# A nanobody against a Campylobacter molybdenum transporter protein

The surface this nanobody covers is made mostly of β-strands, along with part of a loop, and it mixes hydrophobic, polar and charged side chains. It belongs to the ATP-binding protein of a molybdenum ABC transporter from an unclassified Campylobacter, and the sequence shown may be a single domain of that protein. All structures and binding effects here come from computation, and none has been measured.

Target sequence: MNVLAGKILSFHHKDEIFLVKVELERGEIFNVLMLDFPSLHAKLNSNIELLFKEDELILSSKEVLLGVENKLSLEIQSFTKGAILSQVFFKDNLSALLSNEAFELLNLAPSQKIFGYIKPSDIMLKV

Starting nanobody: QVQLQESGGGLVQPGGSLRLSCAASGTNSRLFDVGWYRQAPGKERELVASITSDDTTNYAESVEGRFTISRDNVKNTLYLQMNSLKPEDTAMYYCRDWLRFSWGQGTQVTVSS

Backbone model:
């Protein structure tokens, strides 16, 4: 589970759909979309954590324009290759989990800077 | 690509009012997701009020009911109406465009008893 700390910049809901904008301590601004969520008592400047799974972090060796607005600039520290899956470890205790085929296609190296993308709906908030 | 300039700060007595302005200029100077921040000496910069492109407004608890954020899309100008000012509102006030990560230079508000 990846964890990013941040502060709430804005929040808005209609029915059970919540859209929360968060400034990460890292400096990026993320959107989080929550469905069927009981009333979150969010207020401006509240400290929160963003949680997402390692396999929900989409990696790209180049900056690309996607239909996913949440982007991280990442620096590779190390990686481990298993029988089916490979794990890539980044600075700030972040990691991604890929199939071995996807890992080979990226041709990654330690200290390489790459990009990670996360859908707003793949993120959970923790107070 | 967008340049922000705050104005309207000054010295005011407790209980007084001020209206801050943030004018946007440059190419593509429309304001969509924007906020007012403040920083008192020795303290961290904090968000005071925000307005998003759908006109949703949010306020910090310390200013709710006293401050009003608004936007003029014709003039590309963000406003902060500050009423019932208190000494603890003394700070440098900044506007910020969240989409383009732009900051203004700030305007000083001083509330002295």
């Amino acid at each position: 589970m990846n964890v990013l700390a941040g502060k709430i910049l804005s929040f808005h809901h209609k029915d059970e759909i919540f859209l929360v904008k968060v400034e990460l301590e890292r400096g990026e601004i993320f959107n989080v979309l929550m469905l069927d969520f009981p009333s979150l008592h969010a207020k401006l400047n509240s400290n929160i954590e963003l949680l997402f799974k390692e396999d929900e972090l989409i990696l790209s060796s180049k900056e690309v324009l996607l239909g996913v607005e949440n982007k991280l600039s990442l620096e590779i520290q190390s990686f481990t290759k298993g029988a089916i899956l490979s794990q890539v470890f980044f600075k700030d205790n972040l990691s991604a989990l890929l199939s071995n085929e996807a890992f080979e296609l990226l041709n990654l190296a330690p200290s390489q800077k790459i990009f990670g993308y996360i859908k707003p709906s793949d993120i959970m908030l923790k107070v | 690509q967008v340049q922000l300039q705050e104005s309207g700060g000054g010295l005011v007595q407790p209980g007084g009012s001020l209206r801050l302005s943030c004018a946007a200029s440059g190419t593509n100077s429309r304001l969509f997701d924007v906020g007012w921040y403040r920083q008192a000496p020795g303290k961290e910069r904090e968000l005071v009020a925000s307005i998003t492109s759908d006109d949703t407004t949010n306020y910090a608890e310390s200013v709710e009911g006293r401050f009003t954020i608004s936007r003029d899309n014709v003039k590309n100008t963000l406003y902060l109406q500050m009423n019932s000012l208190k000494p603890e509102d003394t700070a440098m006030y900044y506007c910020r465009d969240w989409l383009r990560f732009s900051w203004g230079q700030g305007t000083q508000v001083t509330v002295s008893s």

Residues are numbered sequentially along each chain, without an antibody numbering scheme. Each candidate is made from, and compared with, the parent sequence, meaning the best design so far.

1. What happens when T52P, T56S and Y59R in CDR2 are combined with W98Y in CDR3? Predicted affinity is higher, and this candidate becomes the parent sequence. The starting nanobody has no reliable placement on the target, so there are no earlier contacts to compare. Now the binder's Pro52 rests against target His12, and its Tyr98 lies against target Leu9 and Lys21. Binder Ser56 only grazes target Phe11 and His12, as binder Arg59 does target Leu44. The two rings make the more substantial contacts, but no single replacement can be credited when all four arrive together.

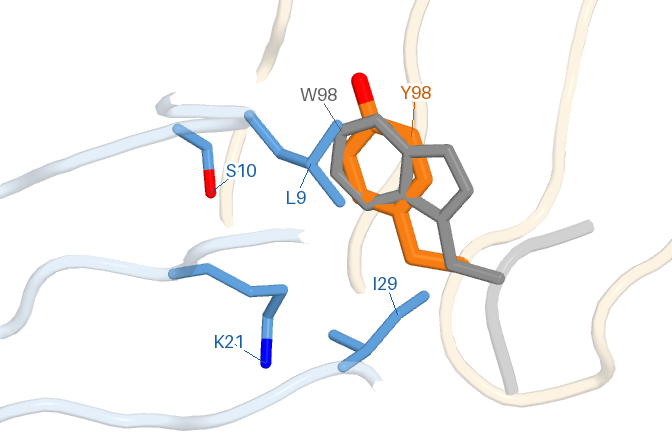
W98Y is shown near target Leu9, Ser10, Lys21 and Ile29, with the old side chain gray, the new one orange and target residues blue. The close-ups each come from a single predicted structure, whose polar contacts are dashed; a bond that most other predictions lack is treated as absent in the text.

2. How does Y98D in CDR3 fare? It makes predicted affinity much lower, and the parent sequence stays. The binder's Tyr98 packs against target Leu9 and Lys21, whereas the aspartate version has no dependable pose. Although a carboxylate could in principle pair with lysine, it probably cannot substitute for a broad ring covering the leucine and the lysine's hydrocarbon stem.

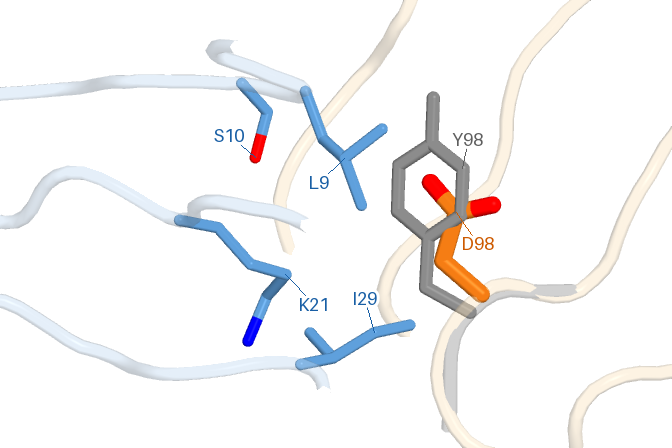
Y98D is laid onto the parent's pose beside target Leu9, Ser10, Lys21 and Ile29.

3. What does S50R do in CDR2? Predicted affinity falls sharply, so the replacement is dropped. In the parent, binder Ser50 hydrogen-bonds to the backbone of target Leu9 and fits against Ser10 and Leu44. With arginine, no convincing complex emerges. A serine that reaches the target's backbone sits at close quarters, which likely leaves little room for a long, charged side chain.

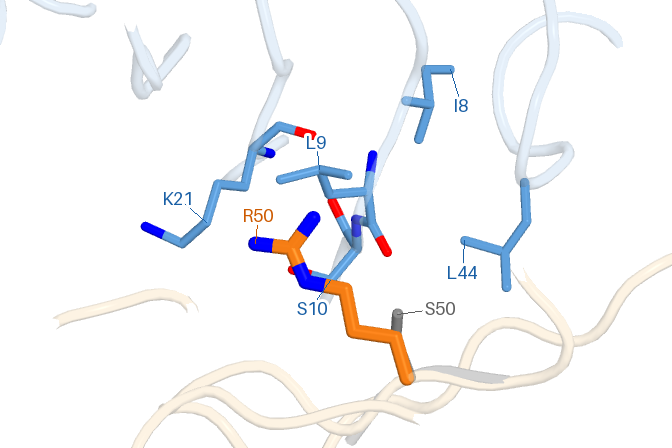
S50R is overlaid on the parent's pose among target Ile8, Leu9, Ser10, Lys21 and Leu44.

4. What comes of S53Y, also in CDR2? This candidate has far lower predicted affinity and is set aside. Binder Ser53 makes only glancing contact with target His12, yet a tyrosine here leaves the nanobody without a well-defined pose. So light a contact hardly explains the loss, though the large ring may disturb how the loop sits.

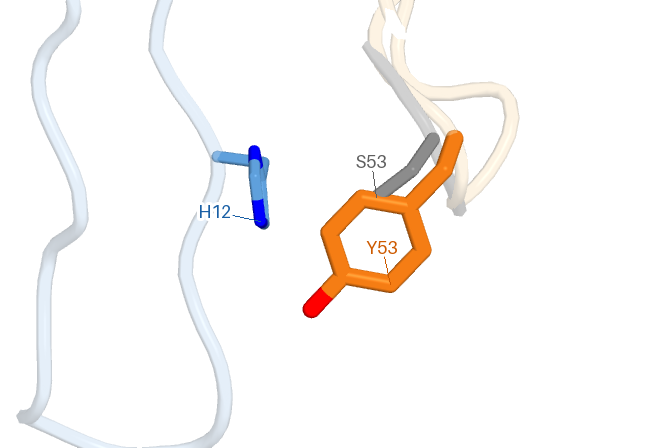
S53Y is shown with target His12.

5. What is the joint effect of S50L, D54L and N58V in CDR2 and R96F in CDR3? Predicted affinity is much lower, and none of the four is kept. In the parent, binder Ser50 and Asn58 hydrogen-bond to the backbone of target Leu9 and Phe11, respectively. Binder Asp54 leans on target His12, and binder Arg96 forms a salt bridge with target Glu23. The hydrophobic replacements can supply neither the hydrogen bonds nor the charge pair, which plausibly explains why no reliable pose remains. Their individual shares cannot be separated.

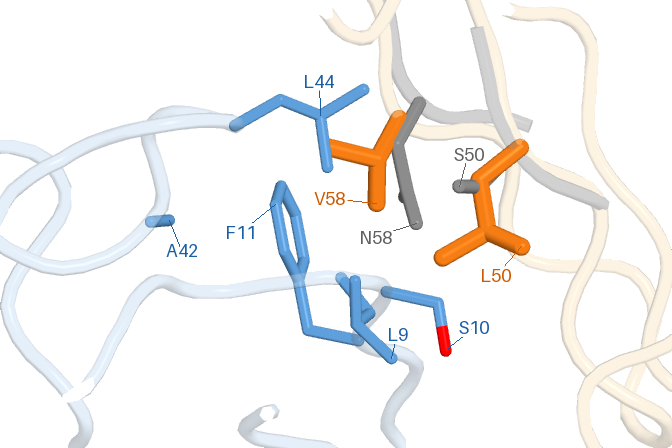
N58V and S50L are laid onto the parent's pose near target Leu9, Ser10, Phe11, Ala42 and Leu44.

6. How does N58I in CDR2 compare with the parent? Its predicted affinity is far lower, so asparagine stays. Binder Asn58 both packs against target Phe11 and Leu44 and hydrogen-bonds to the Phe11 backbone. Isoleucine might seem suited to those hydrophobic neighbours, but the candidate's placement becomes uncertain. The amide's bond to the backbone appears to matter more than extra hydrocarbon.

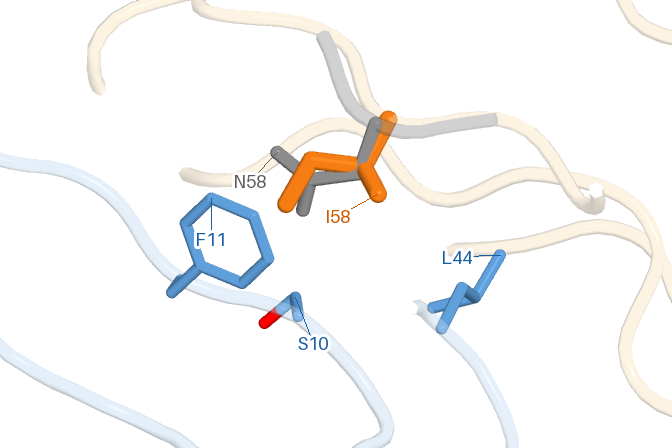
N58I is shown beside target Ser10, Phe11 and Leu44.

7. What follows from D33G in CDR1? The result is a large drop in predicted affinity, and the parent sequence is unchanged. Binder Asp33 hydrogen-bonds to target Ser10 and lies against target Lys21, forming a salt bridge with it. Glycine has no side chain for any of these roles and may also loosen the loop. No trustworthy pose is found.

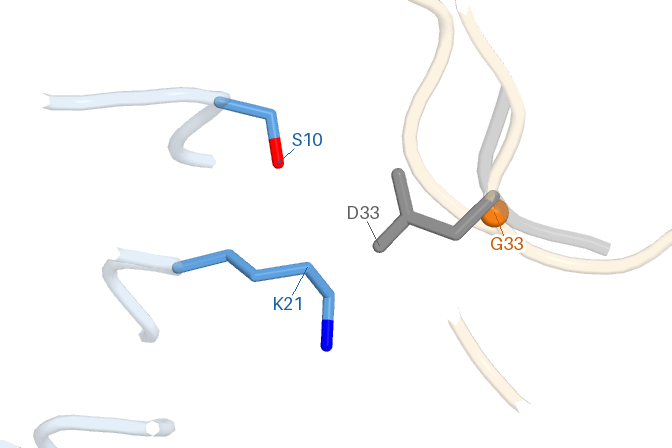
D33G is shown with target Ser10 and Lys21.

8. Where does P52M in CDR2 lead? It leads to much lower predicted affinity and is not carried forward. Binder Pro52 sits against target His12, while the methionine candidate has no clear binding position. Proline offers a compact contact and also restrains the backbone, and a long, flexible methionine probably reproduces neither.

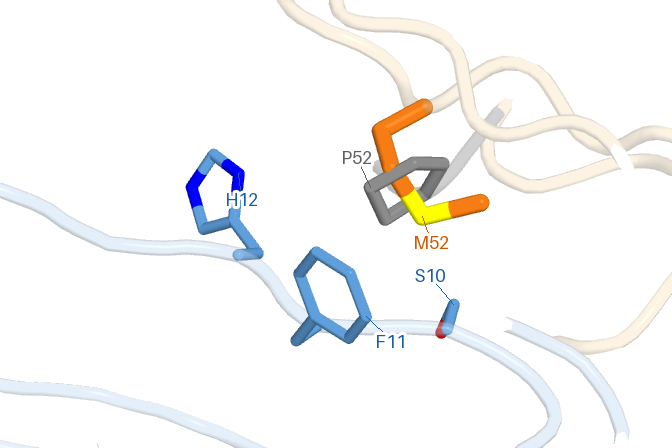
P52M is shown near target Ser10, Phe11 and His12.

9. What happens when CDR2 takes S50N, P52A, D54T and N58G together? Predicted affinity is again far lower, and the whole set is discarded. The replacements alter both binder residues that bond to the target's backbone, Ser50 and Asn58, and two that pack against target His12, Pro52 and Asp54. The candidate has no dependable pose. Losing the amide at 58 and the ring at 52 fits the earlier single replacements, but the cause cannot be pinned on one position.

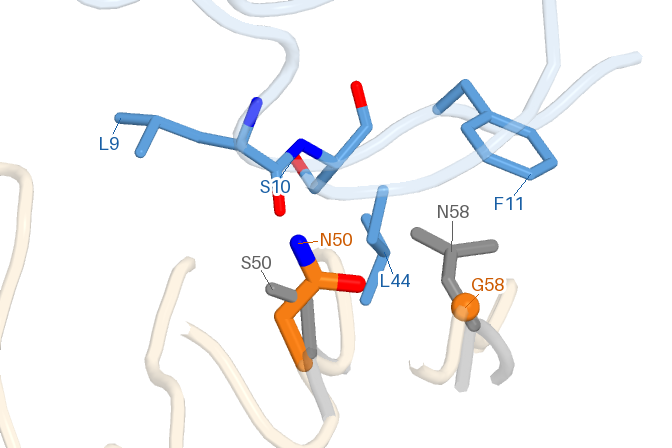
S50N and N58G are overlaid on the parent's pose beside target Leu9, Ser10, Phe11 and Leu44.

10. What about N58W in CDR2? With tryptophan, predicted affinity drops steeply, so the parent keeps Asn58. That binder residue's hydrogen bond to target Phe11 and its packing against Phe11 and Leu44 give way to an uncertain complex. The indole can donate a hydrogen bond, but its size and geometry probably prevent it from standing in for a small amide.

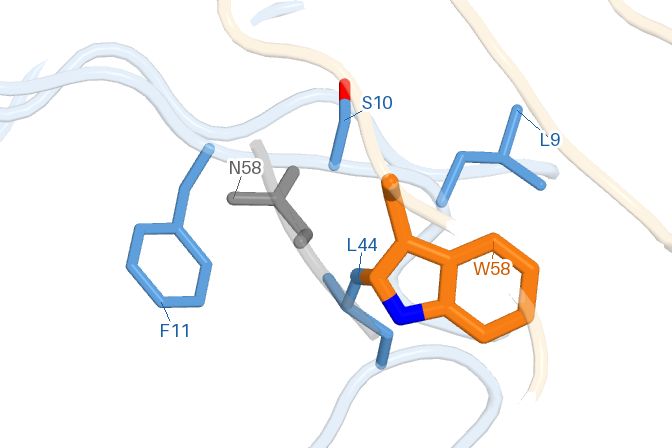
N58W is shown among target Leu9, Ser10, Phe11 and Leu44.

11. How does F101Q in CDR3 turn out? Predicted affinity is higher, making this candidate the new parent sequence. Binder residue 101 packs against target Ile29 both as phenylalanine and as glutamine, so that contact does not require a ring. Glutamine may touch the isoleucine with its methylene groups while offering a polar tip to water, though the unchanged partner leaves the gain unexplained.

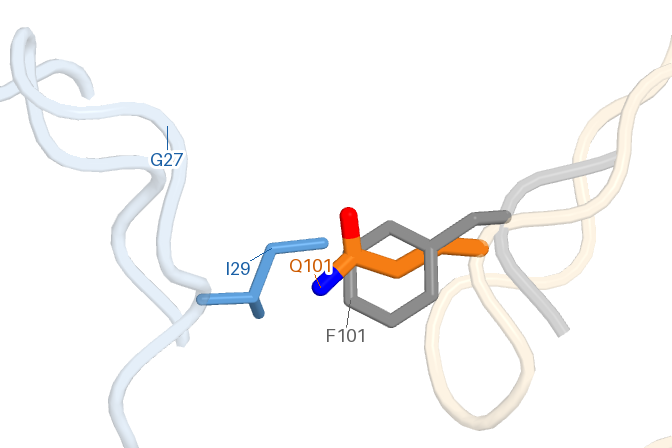
F101Q is shown near target Gly27 and Ile29.

12. What is the effect of D54Q in CDR2? It raises predicted affinity and joins the parent sequence. Binder Asp54 packs against target His12, whereas Gln54 has no persistent contact with the target. The old contact is therefore dispensable in the model. Removing a negative charge or changing the loop's preferred shape may help, but no new interaction at this position accounts for the improvement.

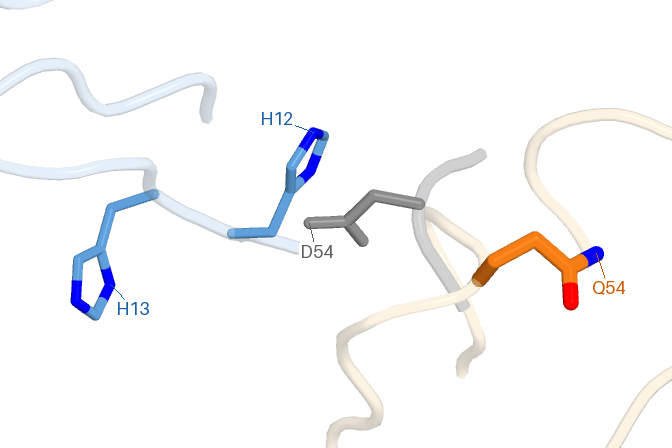
D54Q is shown with target His12 and His13.

13. What does L99N change in CDR3? Predicted affinity is lower, and leucine is retained. Binder Leu99 has no lasting contact with the target, while Asn99 gains a hydrogen bond to target Lys21, so contacts alone would suggest the opposite result. A bond to an exposed lysine may add little because water serves equally well, and leucine may help support the loop.

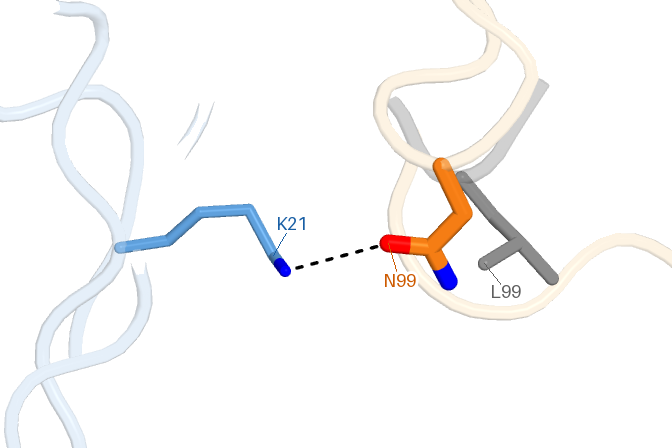
L99N is shown beside target Lys21.

14. How does the nanobody respond to Y98V in CDR3? Its predicted affinity becomes much lower, so the tyrosine remains. The packing of binder Tyr98 against target Leu9 and Lys21 is lost along with any reliable pose. Valine is hydrophobic but short. Taken with the aspartate result, this suggests that the site needs the reach and flat face of the tyrosine ring.

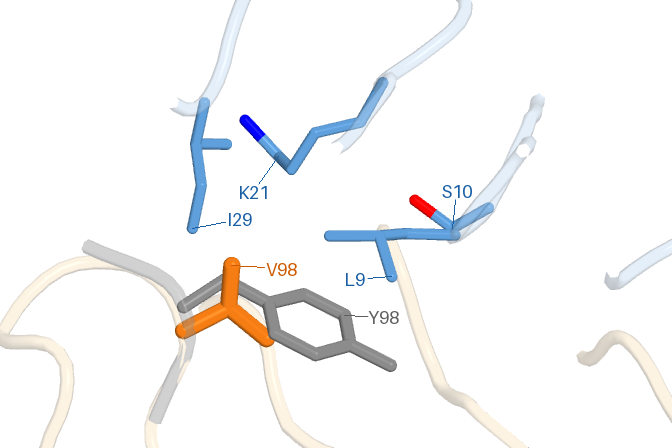
Y98V is shown near target Leu9, Ser10, Lys21 and Ile29.

15. What results from S53F in CDR2? Predicted affinity is far lower, and the replacement is rejected. In the current parent, binder Ser53 packs against target His12, but Phe53 makes no steady contact with the target. Binder Ser56 gains a hydrogen bond to that histidine, while binder Pro52 loses its packing there and binder Asp33 loses its hydrogen bond to target Ser10. As suspected for tyrosine, a bulky ring at 53 seems to unsettle the surrounding interface.

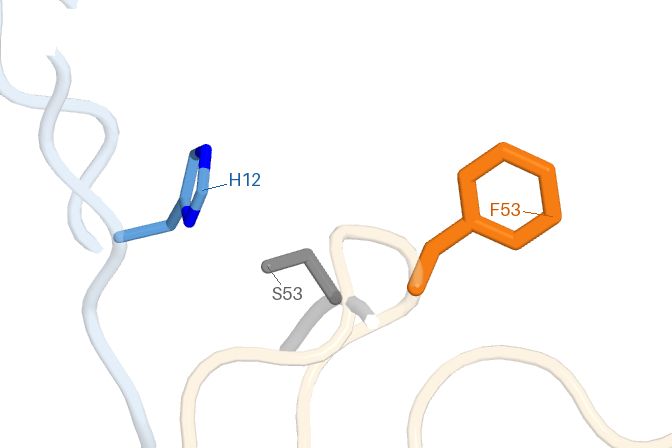
S53F is shown with target His12.

16. What does V34A do in CDR1? Predicted affinity is higher, and the alanine is carried forward. Neither valine nor alanine at binder position 34 touches the target consistently, so direct contacts do not explain the gain. The smaller side chain may adjust packing within the nanobody and thereby the placement of its neighbour Asp33.

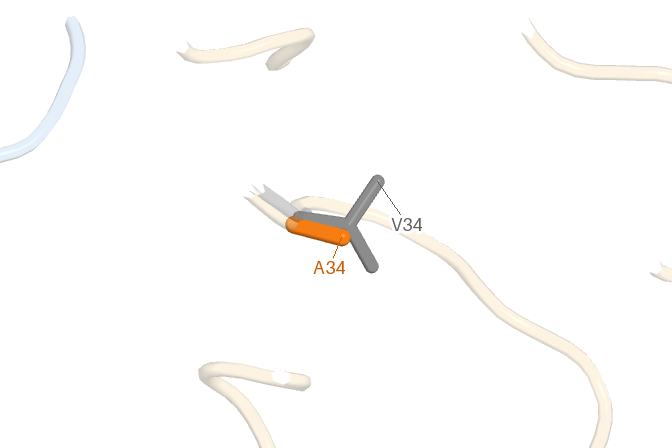
V34A is shown with no target residue close enough to be drawn.

The best design overall carries V34A, T52P, D54Q, T56S, Y59R, W98Y and F101Q. Its predicted affinity is far higher than that of the starting nanobody, and its interface is modelled with confidence.

Final nanobody: QVQLQESGGGLVQPGGSLRLSCAASGTNSRLFDAGWYRQAPGKERELVASIPSQDSTNRAESVEGRFTISRDNVKNTLYLQMNSLKPEDTAMYYCRDYLRQSWGQGTQVTVSS

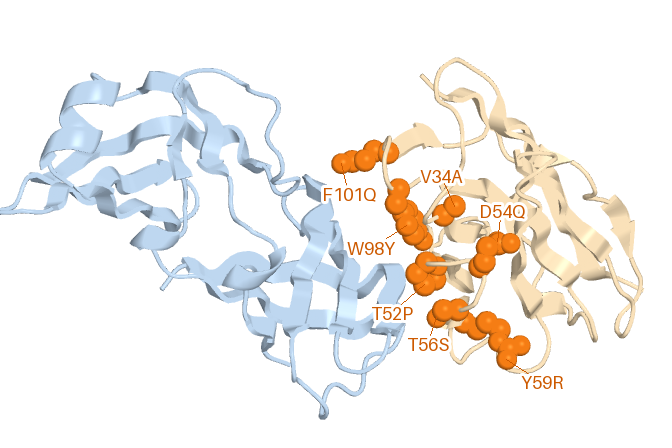
The whole final complex is shown with the target pale blue, the binder pale orange and side chains that differ from the start as orange spheres.

What does this target want from a binder? The predictions favor small polar side chains along the target strand from Leu9 to His12. Binder Ser50 and Asn58 hydrogen-bond to its backbone, Asp33 bonds to target Ser10, and the compact Pro52 packs against target Ser10, Phe11 and His12, with binder Ser56 also meeting the histidine. In CDR3, they favor Tyr98 across target Leu9 and Lys21, and glutamine over phenylalanine at 101 against target Ile29.

The final model also has two salt bridges, from binder Arg96 to target Glu23 and from framework Glu61 to target Lys43. Framework Leu47 packs against target Leu9 and Leu44, and its backbone hydrogen-bonds to target Asn45. None of these three binder residues is tested on its own. Without steady target contact, Ala34, Gln54 and Leu99 are the binder's preferred residues among those tried.

The predictions argue against a long side chain at binder position 50 or 52, aromatic rings at 53, hydrophobic replacements at 58, glycine at 33 and short side chains at 98. They favor preserving the close fit along the target strand, and they give no reason to assume that an extra contact will improve a design.